The target is an Lrp/AsnC family transcriptional regulator from Thalassovita.

Target sequence: MTTCVFVQIRCKPGTTYEVAEEIALREIHSELFSTSGEFDLLMKLYIPGGEDVGKYINENVRNIAGIERTLTTLTFKAF

Starting binder: GAEEYAKKGLIIRAGGNYSKEIAFLKSLLEELKNKKNSKFYKFVSFVFSLLSRLKEKGKEKYAFEFTYDPKRGGAFSVKNIPYEEFLNQ

Modelled complex:
């Protein structure tokens, strides 16, 4: 039914909480974590079945102000 | 007080009615008025803003768990909580 994906998000300096707030307002995440390293946030989300994952991320995530880069990791196995 | 949470961490669960959580967060922001550059202030401000905006949109039935962890450099998380799990606290 749904596809679980992880998206790593790099934010413009000083915008991480603004991006996190918008993600939560759009109600698209299941879990959202701040992270160290090259990326600032790690998001776990479930994409409705039948959706093109790349298109879904572009339309629902990448247009959020403050996001510089995303890296999407698909999952193929449920535990 | 706010100093205690900034040192030990904070977990906030909100859903159904955010009024108590919003009031609590507002009191923390008052205590932190001279520490607006701190990581903890930014976290509290974020949660206050998000819950206030959702309340104004009539969306208080969405449940969240917010976590601030000073032992991990002020790392934070936001998790959606299934409604049934939230009711069990």

None of these binders has been made or tested, so every structure and every effect on binding is a prediction.

Our first trial changes the binder with A75N, which is predicted to be damaging. This alanine, on the third strand, only grazes the target's S34, while asparagine forms a hydrogen bond to it. The new bond may not repay the cost of taking polar groups out of water. The starting design remains the baseline.

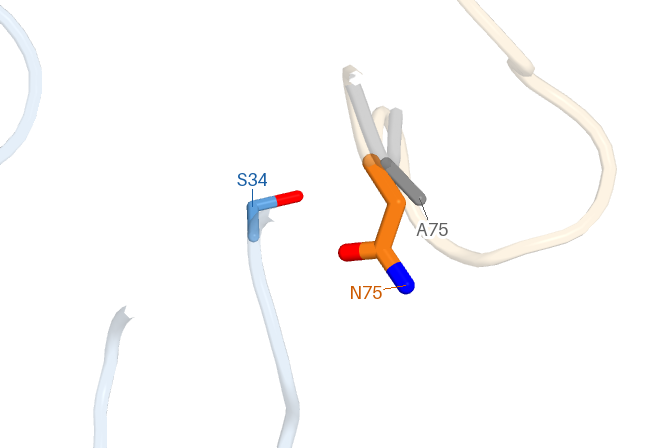
A75N beside the target's S34, with the old side chain gray, the new one orange and target residues blue. Only one of the repeated predictions is pictured each time, with dashes for its possible hydrogen bonds; the text counts only contacts that most of the models share.

Next is K39V, on the binder's third helix, and the prediction is again damaging. Lysine and valine both just brush the target's Y17, so the contacts don't explain it. Valine's weaker preference for helices might. We keep the lysine.

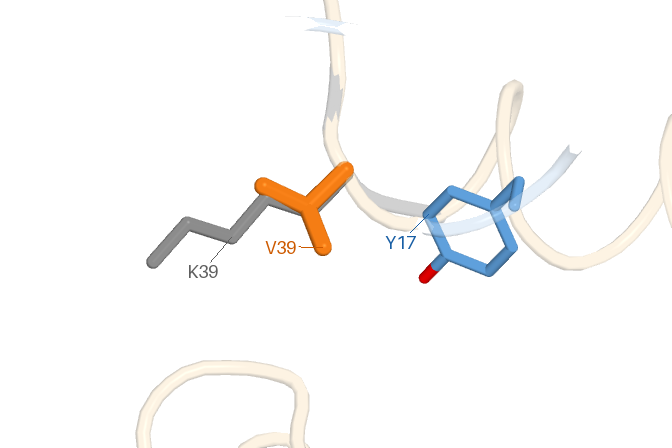
K39V near the target's Y17.

The third trial, K42M/F76L/K79N, is predicted to be severely damaging. In the baseline, the binder's K42 lies against the target's Y17, and its K79 against the target's E31 and F33. Its F76, on the third strand, nestles among the target's T16, Y17, A20, S34 and L41. The variant cannot be placed on the target with confidence, so we have no new contacts to compare. Losing the ring is a plausible cause, but the changes are discarded together.

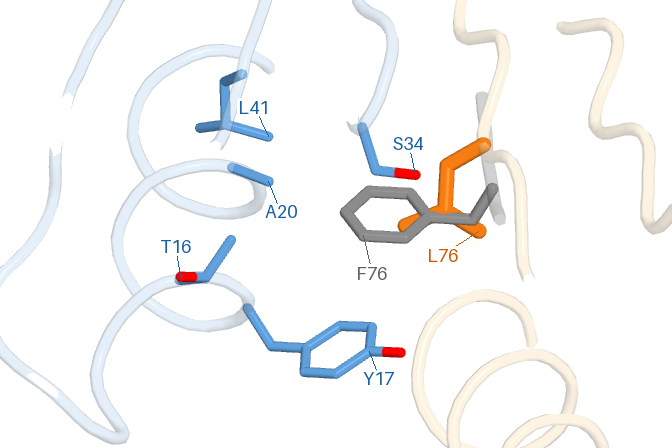
F76L with the target's T16, Y17, A20, S34 and L41.

With Y62N/F76N/N80H, we also get a heavily damaging prediction. The binder's N62 preserves the tyrosine's hydrogen bond to the target's E27, and its H80 adds contact with the target's H29 and S30. N76 keeps its backbone bonds to the target's S34 and hydrogen-bonds to Y17, but leaves most of the phenylalanine's pocket empty. The binder's F43 and K79 also lose contacts. The pocket is the likeliest problem, though this trial cannot isolate it, and the baseline stands.

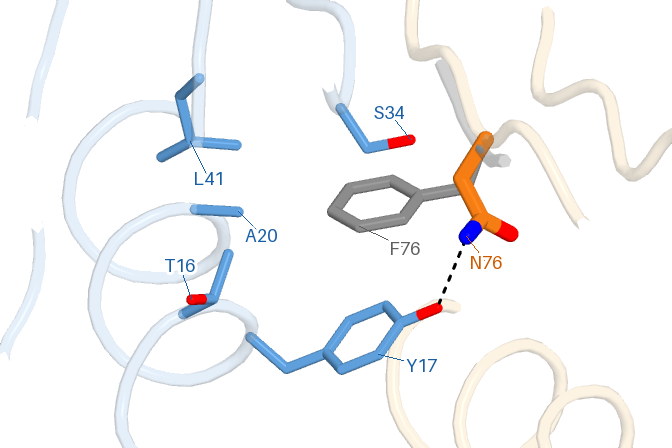
F76N among the target's T16, Y17, A20, S34 and L41.

Now take Y62I, in a binder loop, which is predicted to be advantageous. Tyrosine both rests against the target's E27 and hydrogen-bonds to it, whereas isoleucine only rests there. So that bond appears dispensable, and a more compact side chain may suit the loop better. This becomes the baseline.

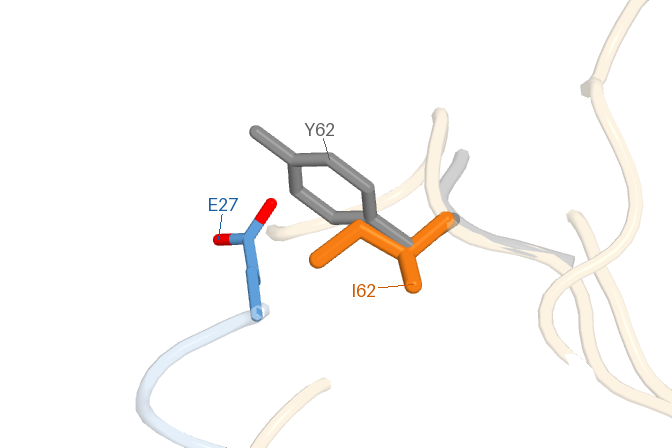
Y62I next to the target's E27.

F43L/F64L/A75K comes out as damaging in the prediction. The binder's L43 hardly reaches the target's Y17, which the phenylalanine lay against. On the second strand, F64 met the target's A24 and H29, while leucine only skims H29. The binder's K75 gains contact with the target's S34, T35 and S36, including a hydrogen bond to the T35 backbone, but the neighboring F76 slips away from the target's T16 and L41. Added contacts at the rim may not offset a loosened center. We keep none of these changes.

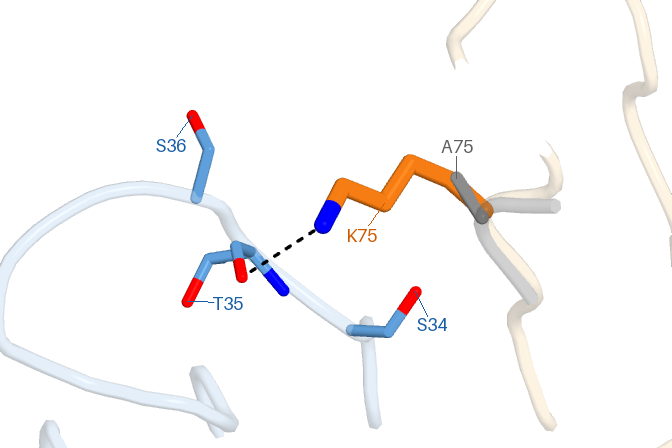
A75K alongside the target's S34, T35 and S36.

For N17D/I62V/F64L, the predicted effect is advantageous. The binder's loop residue 17 has no lasting contact with the target before or after, and V62 leans on the target's E27 as isoleucine did. L64 again gives up most of the phenylalanine's contact, but this time the binder's V78 settles against the target's H29. Perhaps the smaller side chains let the strand sit closer, though no single change can take the credit. All three enter the baseline.

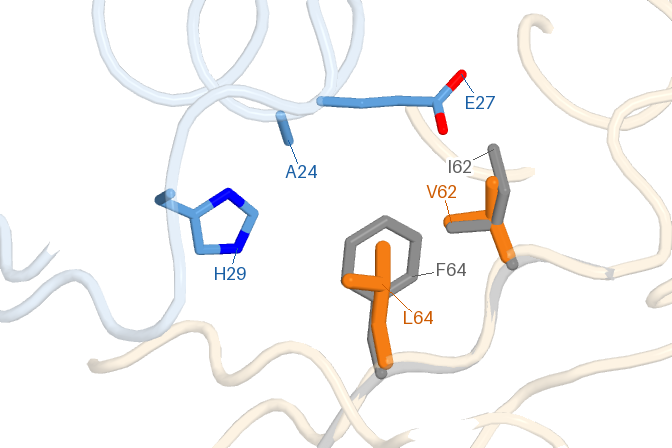
I62V and F64L with the target's A24, E27 and H29.

Trial eight, F43L/F46Y/F76M, is predicted to be very damaging. On the binder's third helix, Y46 covers the target's Y17, A20 and E21 just as phenylalanine did, while L43 again retreats from Y17. M76 keeps its backbone bonds, but its side chain lies only against the target's Y17. The binder's R53 and K57 gain some contact, and its V78 loses the target's H29. A flexible methionine probably fills the pocket less well than a flat ring. The baseline is unchanged.

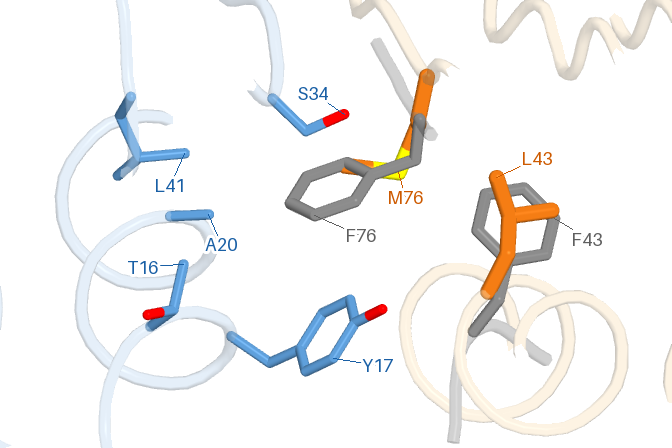
F76M and F43L with the target's T16, Y17, A20, S34 and L41.

Then we have F76Q alone, and it is predicted to be strongly damaging. Glutamine retains the backbone bonds to the target's S34 and hydrogen-bonds to Y17, but gives up T16, A20 and L41. Other contacts shift too: the binder's F43 leaves the target's Y17, and its V78 moves from the target's H29 to L32. Here one change accounts for the whole loss, suggesting that a polar bond cannot replace nonpolar burial at this site. F76 stays.

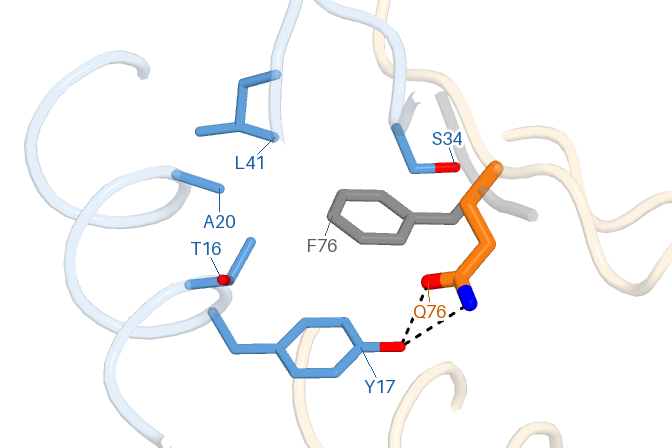
F76Q among the target's T16, Y17, A20, S34 and L41.

K42S, on the binder's third helix, is predicted to be tolerated. Serine still touches the target's Y17, so neither lysine's length nor its charge seems essential. With no clear gain, the baseline keeps K42.

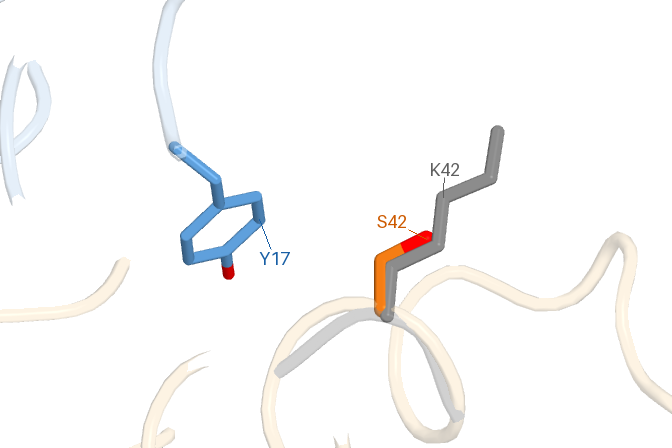
K42S against the target's Y17.

The prediction for F46L/L54A/F76Y is severely damaging. Before the changes, the binder's F46 spans the target's Y17, A20 and E21, and its L54 meets the target's L25. Afterward, no reliable bound arrangement emerges. Two nonpolar side chains shrink while a hydroxyl is added to the pocket ring, and any of these could be responsible. We set the variant aside.

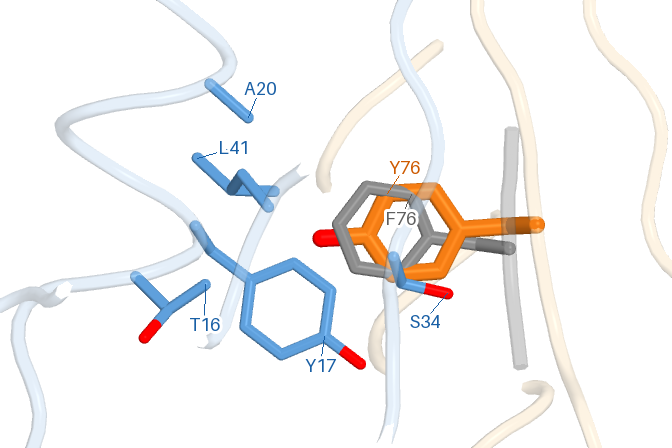
F76Y with the target's T16, Y17, A20, S34 and L41.

On the binder's third strand, N80Q is predicted to be tolerated, with little effect either way. The backbone bond to the target's S30 survives, while the side chain moves from S30 to H29 and hydrogen-bonds to its backbone. That looks like an even trade, and N80 remains.

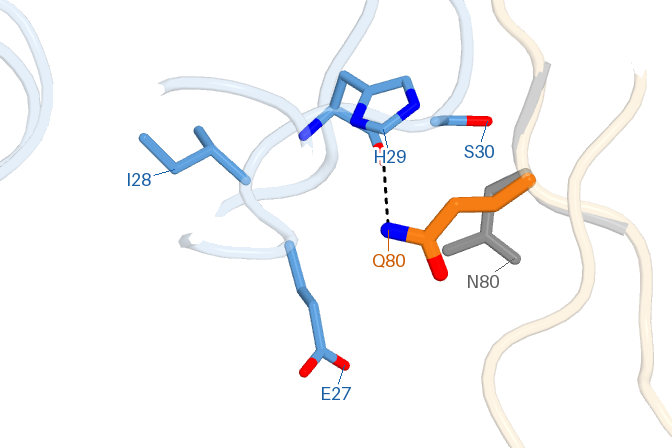
N80Q near the target's E27, I28, H29 and S30.

What about F76H? It is predicted to be highly damaging. Histidine touches and hydrogen-bonds to the target's Y17 and S34, yet loses T16, A20 and L41, and the binder's F43 and V78 shift as they did with glutamine. A ring alone is apparently not enough when it is smaller and more polar. We stay with phenylalanine.

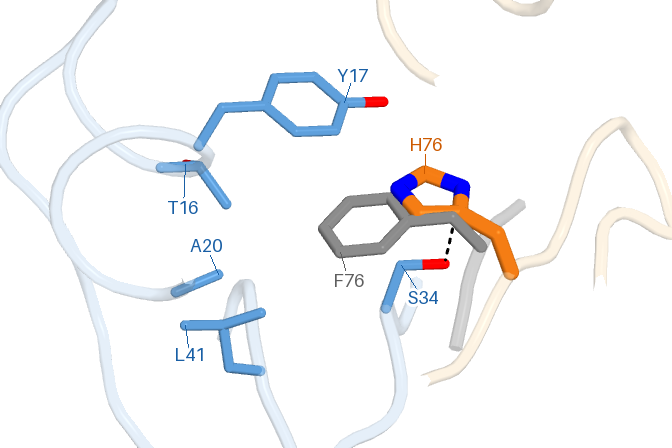
F76H among the target's T16, Y17, A20, S34 and L41.

F43Y/R53F/F76M also draws a severely damaging prediction. It alters the binder's F43, beside the target's Y17, removes the arginine that forms a salt bridge with the target's E21, and replaces the pocket phenylalanine. The resulting complex is too uncertain to read contacts from, so the blame cannot be divided. The baseline holds.

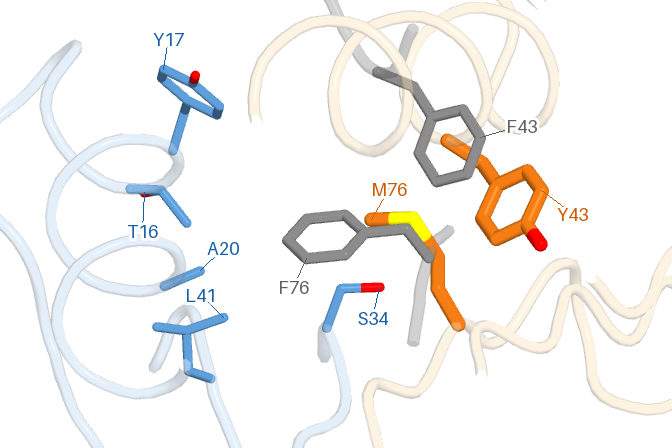
F76M and F43Y with the target's T16, Y17, A20, S34 and L41.

We turn to F43M/K59T/K79R, predicted to be damaging. The binder's M43 still meets the target's Y17, and its R79 still meets the target's E31. In the binder's loop, T59 loses lysine's salt bridge to the target's E27. The binder's K57 takes over that bridge and bonds to the backbone of the target's L25, but may be an imperfect substitute. These changes are dropped.

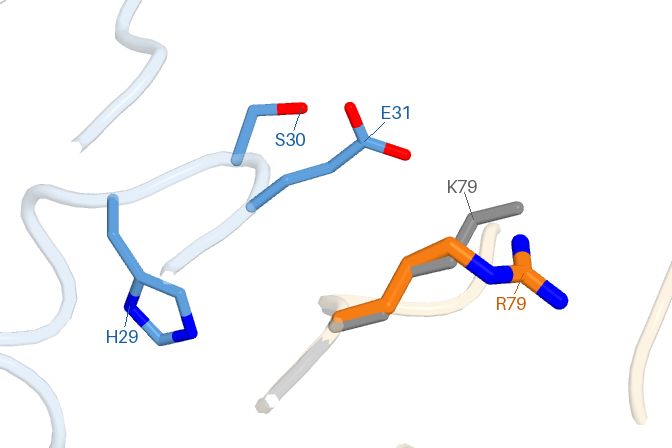
K79R beside the target's H29, S30 and E31.

F43I/K59G/N80G is predicted to be strongly damaging. The binder's I43 maintains contact with the target's Y17, but G59 lets go of the target's E27, and K57 again steps in. G80 keeps only the backbone bond to the target's S30. Elsewhere, the binder's F76 loses the target's T16, and its V78 loses H29. The glycines may loosen the loop and strand, though their effects are not separated here. The baseline stays.

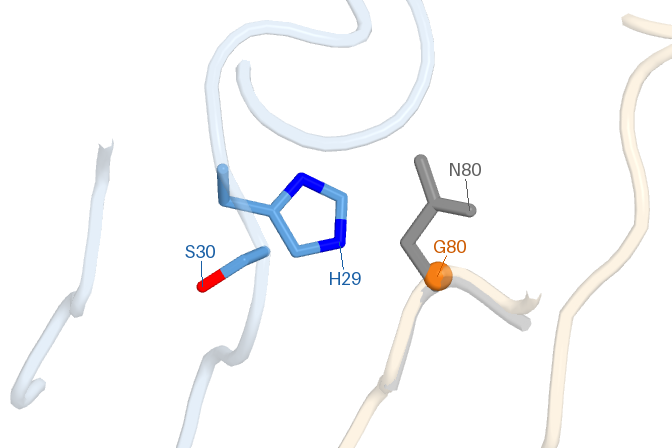
N80G next to the target's H29 and S30.

The best design overall is therefore the one from trial seven, carrying N17D/Y62V/F64L relative to the start. It is predicted to bind far better than the starting design, with a confidently modelled interface.

Final binder: GAEEYAKKGLIIRAGGDYSKEIAFLKSLLEELKNKKNSKFYKFVSFVFSLLSRLKEKGKEKVALEFTYDPKRGGAFSVKNIPYEEFLNQ

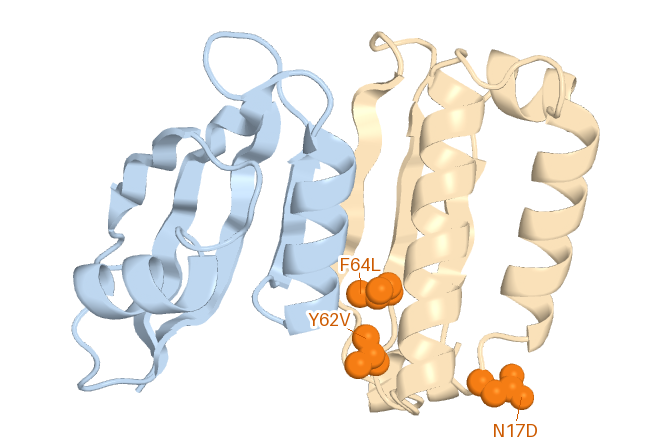
The final complex, with the target pale blue, the binder pale orange and side chains that differ from the start as orange spheres.

So what does this target want? Above all, the predictions favor phenylalanine at binder position 76, in the pocket formed by the target's T16, Y17, A20, S34 and L41. Every variant replacing it fares much worse, although only glutamine and histidine are tried alone. That residue sits on a strand whose positions 76, 78 and 80 make backbone bonds to the target's S34, L32 and S30.

The favored design also lays the binder's nonpolar F43, F46, L50 and L54 along the target's helix from Y17 to L25. Its S49 and R53 engage the target's E21, and its K59 pairs with the target's E27. Support for these positions is weaker, since they are changed only in groups or not at all.

At binder position 62, the predictions favor a compact nonpolar side chain, and they leave room for serine at 42 and glutamine at 80. They argue against asparagine at 75, valine at 39 and, more tentatively, glycines at 59 and 80. Most clearly, they argue against trading the pocket's nonpolar contacts for extra hydrogen bonds.